# Side-chain replacements in an antibody Fv against a UBP-type domain

The target is a UBP-type domain-containing protein from Percomorphaceae.

Target sequence: LVDPLSWCPHLDAVKPVPPSGIDVFLPCQDCGSDAENWICLTCYQVFCGRYVNEHMVTHGAVSEHPLVLSFSDLSVWCYLNLLPLSILQVL

Starting Fv, with heavy and light chains each numbered sequentially: VH: EVQLVQSGAEVKKPGESLKISCKGSGYTFTSYFIGWVRQMPGKGLEWMGIILPLVGSIRYSPSFQGQVTISADKSISTAYLQWSSLKASDTAMYYCARVNGRRSDFDFWGQGTLVTVSS VL: DIVMTQSPDSLAVSLGERATINCKSSQSIFSYEYGKDLLAWYQQKPGQPPKLLIYWASTRASGVPDRFSGSGSGTDFTLTISSLQAEDVAVYYCQQGRSKRYTFGQGTKVEIK

A model of the two together, with the target as the first chain:
Amino acid sequence: LVDPLSWCPHLDAVKPVPPSGIDVFLPCQDCGSDAENWICLTCYQVFCGRYVNEHMVTHGAVSEHPLVLSFSDLSVWCYLNLLPLSILQVL
Amino acid sequence: EVQLVQSGAEVKKPGESLKISCKGSGYTFTSYFIGWVRQMPGKGLEWMGIILPLVGSIRYSPSFQGQVTISADKSISTAYLQWSSLKASDTAMYYCARVNGRRSDFDFWGQGTLVTVSS
Amino acid sequence: DIVMTQSPDSLAVSLGERATINCKSSQSIFSYEYGKDLLAWYQQKPGQPPKLLIYWASTRASGVPDRFSGSGSGTDFTLTISSLQAEDVAVYYCQQGRSKRYTFGQGTKVEIK
Repeated sequence: LVDPLSWCPHLDAVKPVPPSGIDVFLPCQDCGSDAENWICLTCYQVFCGRYVNEHMVTHGAVSEHPLVLSFSDLSVWCYLNLLPLSILQVL
Repeated sequence: EVQLVQSGAEVKKPGESLKISCKGSGYTFTSYFIGWVRQMPGKGLEWMGIILPLVGSIRYSPSFQGQVTISADKSISTAYLQWSSLKASDTAMYYCARVNGRRSDFDFWGQGTLVTVSS
Repeated sequence: DIVMTQSPDSLAVSLGERATINCKSSQSIFSYEYGKDLLAWYQQKPGQPPKLLIYWASTRASGVPDRFSGSGSGTDFTLTISSLQAEDVAVYYCQQGRSKRYTFGQGTKVEIK
């Protein structure tokens, strides 16, 4: 259990889940890794984490999309505030 | 207190359908994966698949892909395992278990559902 | 698939003596994200569901007695019961969970000699 941060000023950047839904088993679209992936909550692209090939960090820097969801443990992270959020606050 | 309560034992004939259930309580059901594990009589544990009820994502073990259907109804905090046509070889104990994402373990288990398929 | 192989298949140990169970994975199960091997140990007593004992190779789950310990890294892992008690008669399983794909070892039956 994690006491959620209840608010992030960037929650506006979260867009509706696409009609195709979220498949938490998708691989990184840049390198194909099936380990330690994240999904961007603005554009719903899937990229690997910083301990694989850092494609989600790169995506965040290029797109400025602030919020990502971990497929590993379902934590939500805001890159602009560097703070975790509750999955229940976002989805 | 985290609990997973499974539906009762089943005695079936080959060719019949079956859907067994696993109801979770004491935690946020939609935010954890639920796994299904088979144990054939006198044998070990076999992972069958997992589901994330929040979004409905399912992964099957290769040995069980196409053999069973895993589903969930998040409005009643329940996961399901079902067969369209049972075989005698489906006779086994079936467990549901909650999956811890960080640890990749099964931290809480249901009591099991014994399925007997007699030819 | 990652194959988990336990040894021995069965083990008879006198009360109060050390029981040692080995588990070998066919490839690395280390997670760089968490800095841990994704290896768990379970105890299953007759007529009961499995119970989690150890996760991350060496971390005891809540409520598990100190006599249970896990060790190892990479592909070679060990469960040790430092002083076997009567209630420890059970089958023990290792399990890996890398990339949300799970496999169990075949089990090790522990009995009182």

All structures and binding outcomes here are computed predictions, not measurements.

## Heavy F33Y and I34L

Heavy Phe33 in CDR-H1 rests against target Val24, Phe25 and Leu74, while heavy Ile34 makes no lasting contact. Under these replacements, predicted interaction with the target is essentially unaffected, and the starting design remains the incumbent.

Heavy Tyr33 keeps the hydrophobic contacts and adds a hydrogen bond to the backbone of target Phe71, while heavy Leu34 stays out of contact. The bond may merely repay the cost of taking a hydroxyl out of water.

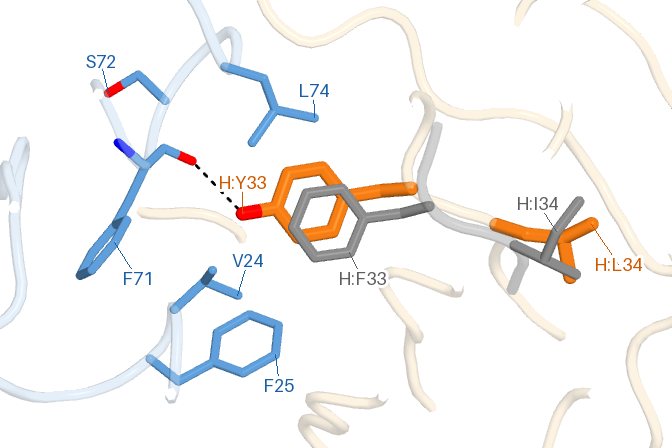
Heavy F33Y and I34L near target Val24, Phe25 and Leu74, with old side chains gray, new ones orange and target residues blue. The close-ups each come from a single predicted structure, whose polar contacts are dashed; the discussion ignores those that don't recur across predictions.

## Heavy L52F and I58L

In CDR-H2, heavy Leu52 contacts target Val24 and Leu74, and heavy Ile58 grazes target Phe25. If tested, this variant should come out behind the incumbent.

Heavy Phe52 keeps both partners and also reaches target Ile87, while heavy Leu58 remains marginal. The contacts do not explain the loss, though a rigid ring may fit less comfortably than leucine.

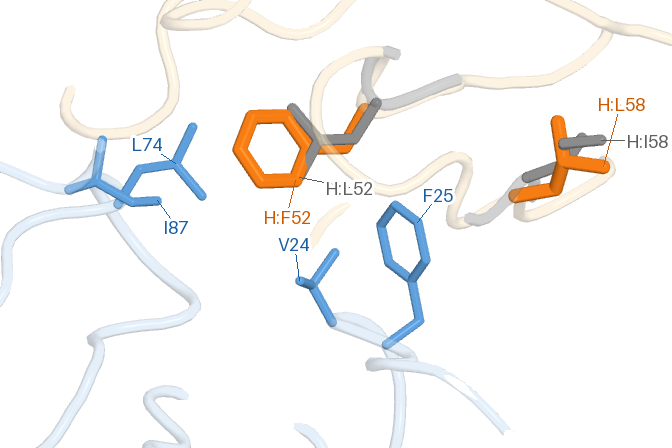
Heavy L52F and I58L with target Val24, Phe25, Leu74 and Ile87.

## Heavy F33Y and V55F, light S99A

Heavy Phe33 meets target Val24, Phe25 and Leu74, heavy Val55 reaches only target Ile22, and light Ser99 in CDR-L3 brushes target Asp34 and Ala35. The binder with these replacements is predicted to outbind the incumbent, and all three are carried forward.

Heavy Phe55 spreads across target Ile22, Val24, Leu69 and Leu91, and light Ala99 settles against Asp34 and Ala35. Heavy Tyr33 bonds to the target Phe71 backbone but leaves Leu74. Greater hydrophobic burial is a plausible cause, although no replacement is isolated.

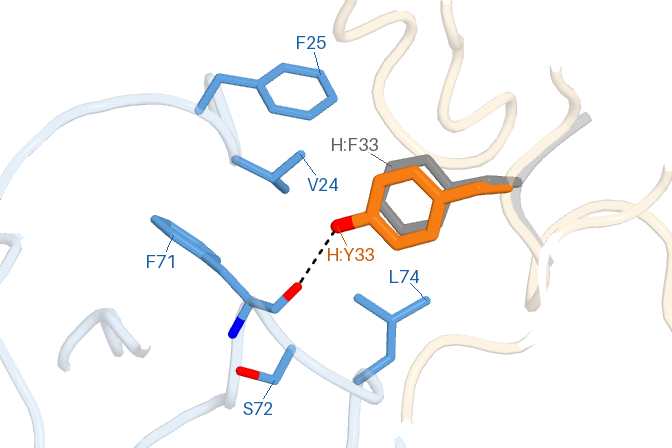
Heavy F33Y with target Val24, Phe25, Phe71 and Leu74.

## Light A99L

Light Ala99 lies against target Asp34 and Ala35. For modelled binding, A99L is inconsequential, and alanine stays.

Leucine finds the same partners, while heavy Phe55 loses target Leu91 and light Ser31 and Glu33 lose hydrogen bonds to target Glu36. This partly polar site appears to accept extra bulk without rewarding it.

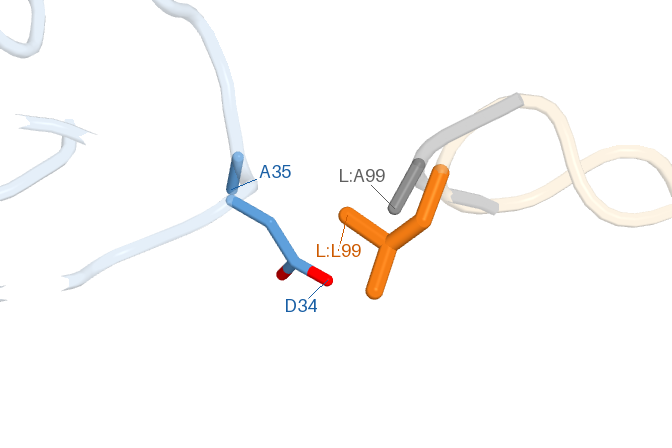
Light A99L with target Asp34 and Ala35.

## Heavy R59N and R102Y, light Y32R

Heavy Arg59 contacts target Phe25 and bonds to its backbone, heavy Arg102 in CDR-H3 forms a salt bridge with target Asp73, and light Tyr32 skims target Glu36 and Tyr51. Under this variant, interaction is predicted to be disfavoured.

Heavy Asn59 keeps the Phe25 contact without the bond. Heavy Tyr102 touches Asp73 and bonds backbone to backbone with target Ser72, while light Arg32 contacts Tyr51 and bonds to its backbone. These new bonds may not compensate for the lost charge pairing.

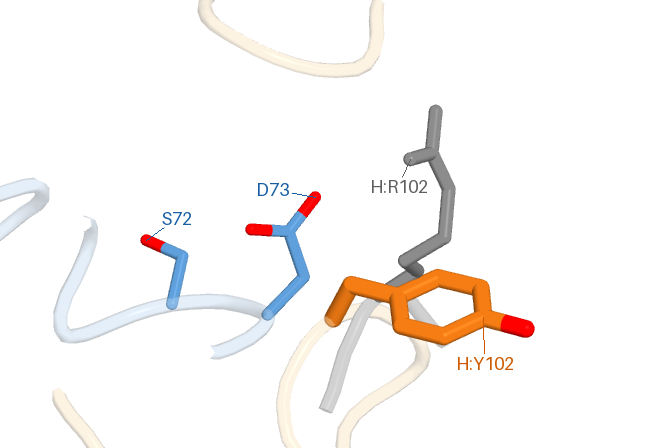
Heavy R102Y with target Ser72 and Asp73.

## Heavy G101L

Heavy Gly101 in CDR-H3 only just reaches target Ser72. G101L should come out level with the incumbent, so glycine is retained.

Leucine reaches target Asp73 and Leu74, but heavy Tyr33 loses target Val24 and its bond to Phe71, and light Ser31 loses its bond to target Glu36. The gains and losses plausibly cancel.

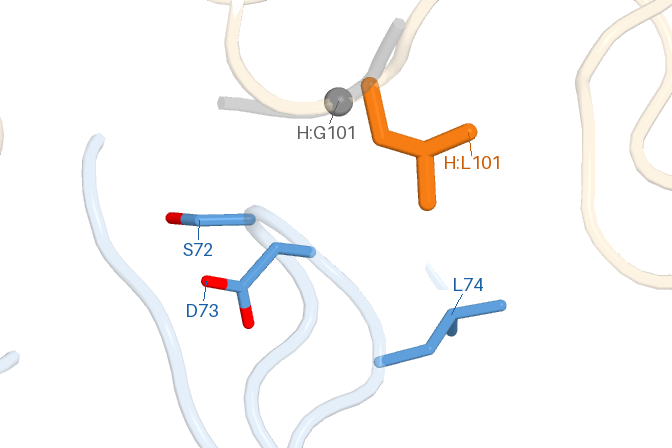
Heavy G101L with target Ser72, Asp73 and Leu74.

## Light L38Y

Light Leu38 in CDR-L1 has no persistent contact with the target. The binder with L38Y is expected to outbind the incumbent and takes its place.

Tyrosine donates a hydrogen bond to target Glu36. Light Arg98 also gains a salt bridge with target Asp34, while light Glu33 loses its bond to target Ser72. The gain belongs to this lone replacement, probably because the longer side chain brings a donor to a carboxylate that leucine cannot engage.

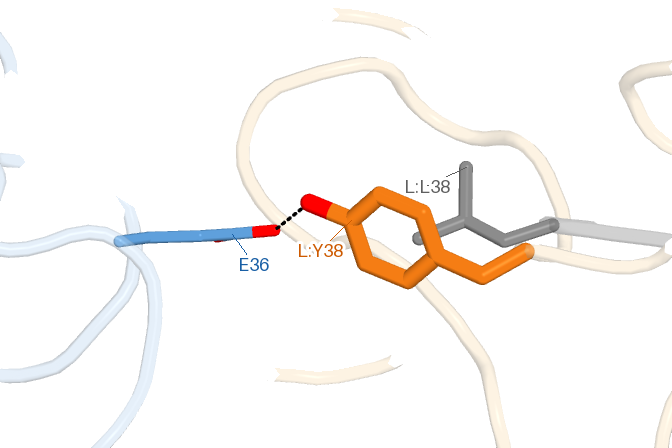
Light L38Y with target Glu36.

## Light Y34R and A99Y

Light Tyr34 in CDR-L1 leans on target Ser72, and light Ala99 on target Asp34 and Ala35. For predicted binding, the pair of replacements is harmful.

Light Arg34 bonds to Ser72 and forms a salt bridge with target Asp73, and light Tyr99 keeps alanine's partners. However, the links from light Tyr38 to target Glu36 and light Arg98 to target Asp34 disappear. A new salt bridge seemingly cannot offset the disturbance to neighbouring contacts.

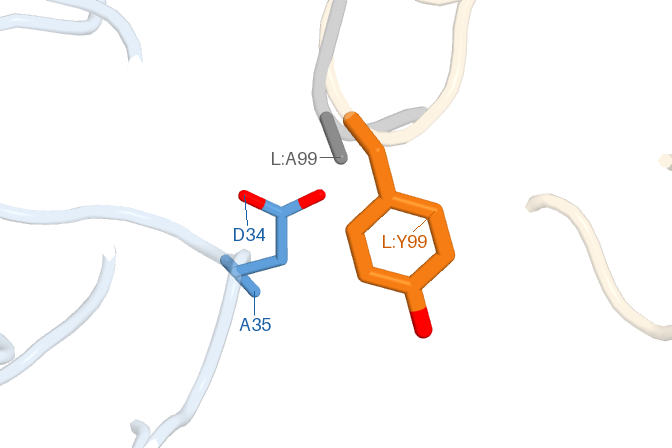
Light A99Y with target Asp34 and Ala35.

## Heavy I50W and R59M

Heavy Ile50 and Arg59 both contact target Phe25, the arginine also bonding to its backbone. With these replacements, the modelled interaction is disfavoured.

Heavy Met59 keeps the contact but not the bond, and heavy Trp50 meets target Val24 instead of Phe25. Heavy Tyr33 loses Phe25 and heavy Leu52 loses Val24, which suggests that the indole crowds an already well-filled patch.

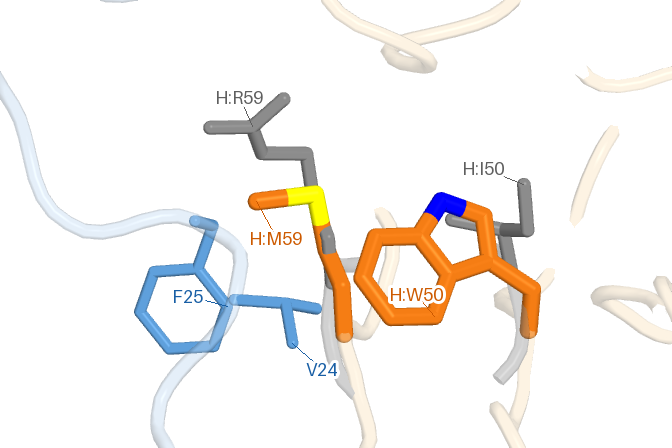
Heavy I50W and R59M with target Val24 and Phe25.

## Heavy L52D, light Y34D and K100R

Heavy Leu52 contacts target Val24 and Leu74, and light Tyr34 contacts target Ser72. Light Lys100 lies along target Phe25 and bonds to the Ser72 backbone. If tested, this variant should fall behind the incumbent.

Heavy Asp52 keeps only Val24, and light Asp34 disengages. Light Arg100 touches target Phe25 and Phe71 and bonds to the backbones of Val24 and Phe71, while light Ser31 and Tyr38 lose their bonds to target Glu36. Placing carboxylates beside a hydrophobic patch and near an acidic surface is probably costly.

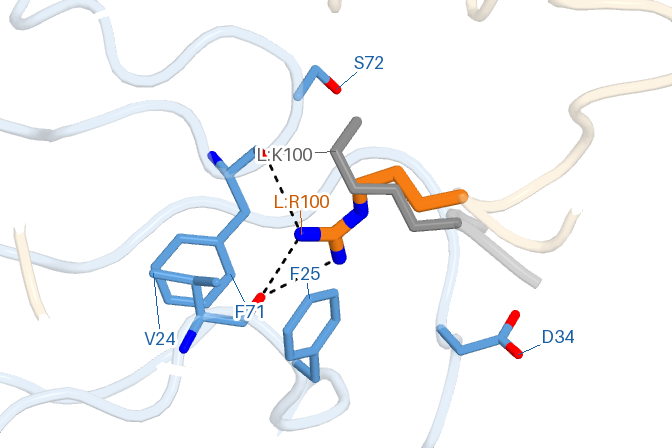
Light K100R with target Val24, Phe25, Phe71 and Ser72.

## Light Y34N and R101N

Light Tyr34 rests on target Ser72, and light Arg101 in CDR-L3 forms a salt bridge with target Asp34. The binder with both replacements is predicted to underperform the incumbent by a wide margin.

Neither asparagine holds a contact. Light Glu33 also lets go of target Glu36, and heavy Arg59 loses its bond to target Phe25. The short, neutral side chains apparently leave the light chain poorly anchored to the acidic loop.

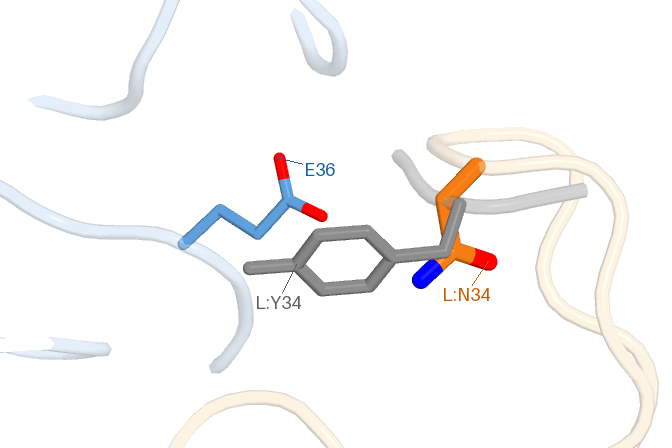
Light Y34N with target Glu36, with the old binder laid onto the new pose.

## Heavy G101Y and R102L, light R98H

Heavy Gly101 grazes target Ser72 and Asp73, while heavy Arg102 and light Arg98 form salt bridges with target Asp73 and Asp34, respectively. For computed binding, this combination is very harmful.

Heavy Tyr101 reaches target Asp73 and Leu74, heavy Leu102 touches Asp73 without pairing charges, and light His98 makes no stable contact. Light Ser31 and Glu33 release target Glu36, and Glu33 approaches the like-charged Asp73. Lost charge complementarity is the likely cause, despite a new bridge from heavy Arg59 to target Asp34.

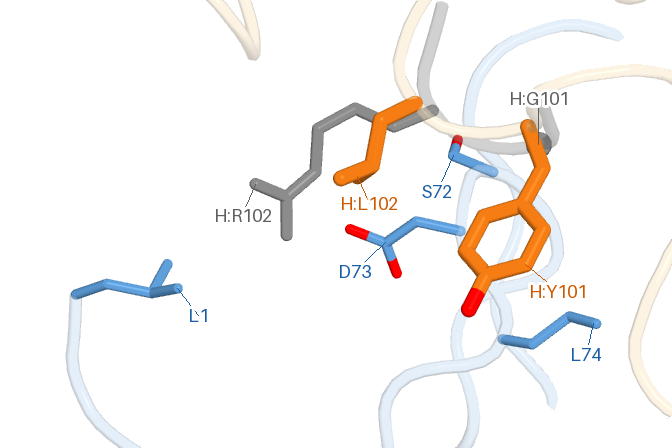
Heavy G101Y and R102L with target Leu1, Ser72, Asp73 and Leu74.

## Heavy R102M and light Y32T

Heavy Arg102 pairs with target Asp73, and light Tyr32 sits against target Tyr51. Under these replacements, interaction is expected to be disfavoured.

Light Thr32 keeps that contact and adds hydrogen bonds to target Glu36 and the Tyr51 backbone. Heavy Met102 only brushes target Ser72 and Asp73, and light Arg98 loses its bridge to target Asp34. Again, added hydrogen bonds appear not to make up for lost salt bridges.

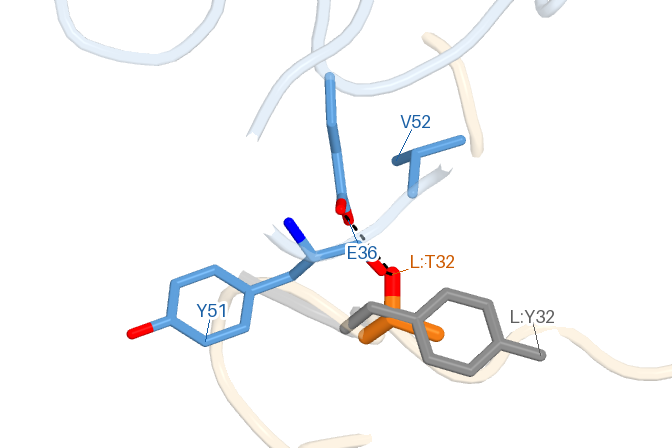
Light Y32T with target Glu36, Tyr51 and Val52.

## Heavy Y33F

Heavy Tyr33 contacts target Val24 and Phe25 and bonds to the target Phe71 backbone. Reverting it to phenylalanine should leave the binder level with the incumbent, and tyrosine stays.

The ring keeps both hydrophobic partners, and only the hydrogen bond goes. This isolated change indicates that the hydroxyl contributes little, in agreement with the first variant.

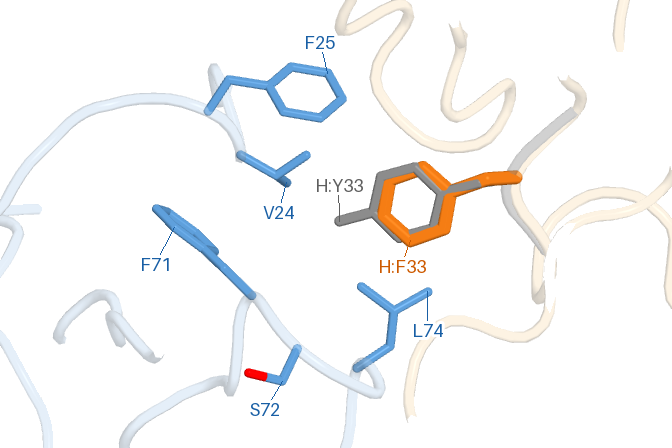
Heavy Y33F with target Val24, Phe25 and Phe71.

## Light Y34L and A99S

Light Tyr34 touches target Ser72, and light Ala99 touches target Asp34 and Ala35. The binder with these replacements underperforms the incumbent in the prediction.

Light Leu34 falls out of contact, and light Ser99 keeps only Asp34. Light Tyr32 loses target Tyr51, and the bridge from light Arg98 to target Asp34 gives way to one from heavy Arg59. Either replacement could be loosening the fit of the light-chain loops.

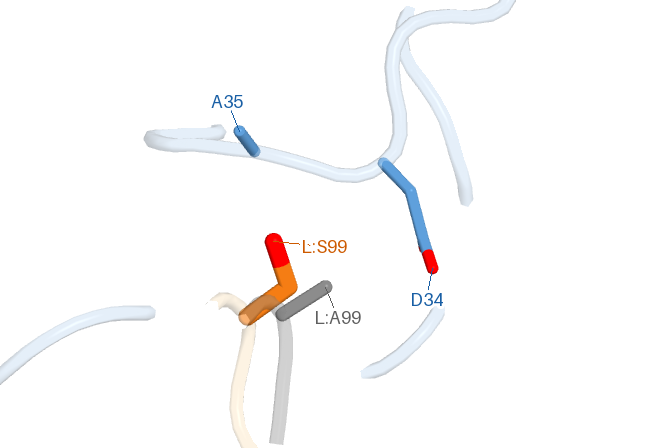
Light A99S with target Asp34 and Ala35.

## Heavy S57A

Heavy Ser57 in CDR-H2 bonds to the backbones of target Ile22 and Val24 and touches Asp23, Val24 and Phe25. For predicted binding, S57A makes little difference, and serine is kept.

Alanine retains only the Phe25 contact. The lost bonds may be worth little more than those the same groups would make with water.

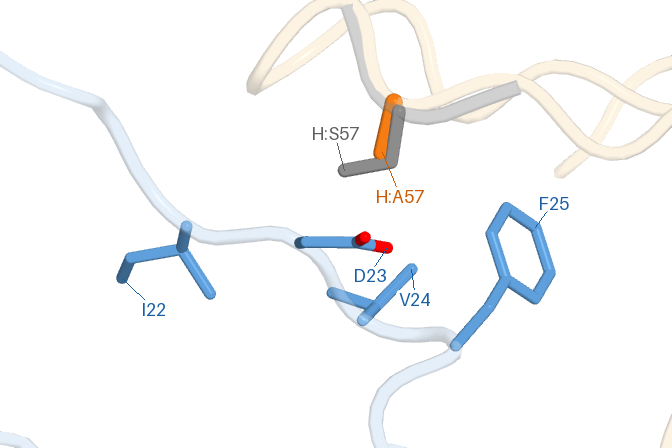
Heavy S57A with target Ile22, Asp23, Val24 and Phe25.

## Heavy R59S and light Y32P

Heavy Arg59 contacts target Phe25 and bonds to its backbone, and light Tyr32 lies against target Tyr51. Under this variant, the modelled interaction is favoured, and both replacements are adopted.

Heavy Ser59 and light Pro32 keep those partners, but the backbone bond goes and light Lys100 leaves Phe25. The contacts do not account for the gain. Proline may stiffen CDR-L1, or serine may relieve crowding, and the two are not tested separately.

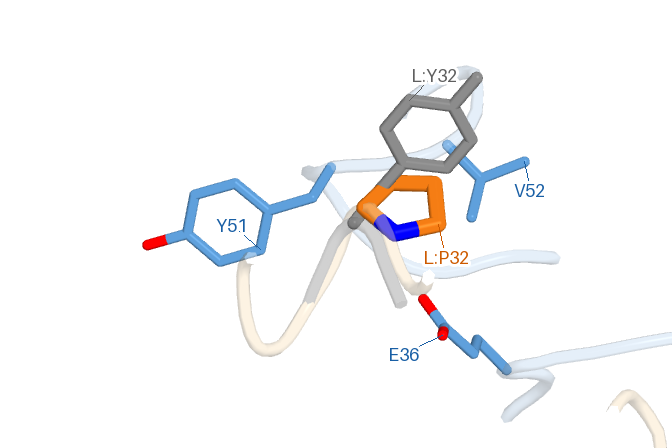
Light Y32P with target Glu36, Tyr51 and Val52.

## The resulting design

The best design carries heavy F33Y, V55F and R59S with light Y32P, L38Y and S99A. It is predicted to bind far better than the starting Fv, with a confidently modelled interface.

Final sequence: VH: EVQLVQSGAEVKKPGESLKISCKGSGYTFTSYYIGWVRQMPGKGLEWMGIILPLFGSISYSPSFQGQVTISADKSISTAYLQWSSLKASDTAMYYCARVNGRRSDFDFWGQGTLVTVSS VL: DIVMTQSPDSLAVSLGERATINCKSSQSIFSPEYGKDYLAWYQQKPGQPPKLLIYWASTRASGVPDRFSGSGSGTDFTLTISSLQAEDVAVYYCQQGRAKRYTFGQGTKVEIK

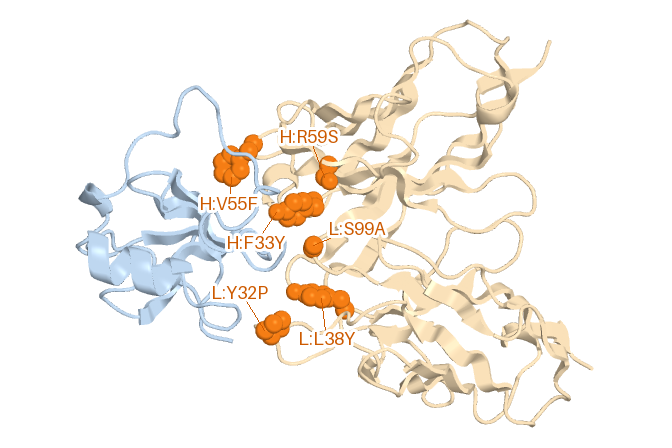
The final complex, with the target pale blue, the binder pale orange and side chains that differ from the start as orange spheres.

## What the predictions favour against this target

The predictions favour hydrophobic heavy-chain side chains over target Ile22, Val24, Phe25, Leu69, Leu74, Ile87 and Leu91. Phenylalanine at heavy 55, either phenylalanine or tyrosine at heavy 33, and aliphatic residues at heavy 50, 52 and 54 cover this surface. Small residues suffice at heavy 57 and 59.

The target's acidic residues call for donors and positive charge: light Tyr38 and Ser31 for Glu36, light Arg98 for Asp34, and heavy Arg102 for Asp73. Tyr38 is the only isolated improvement. Light Lys100 bonds to the target Ser72 backbone, light Pro32 meets target Tyr51, and alanine is enough at light 99.

Changes to avoid include tryptophan at heavy 50, phenylalanine or aspartate at heavy 52, and replacing light Tyr34, Arg98 or Arg101 or heavy Arg102. Each appears only in combinations predicted to bind more weakly, so individual blame is uncertain. Extra contacts alone are not reliably rewarded, particularly when they displace existing ones around the target's acidic residues.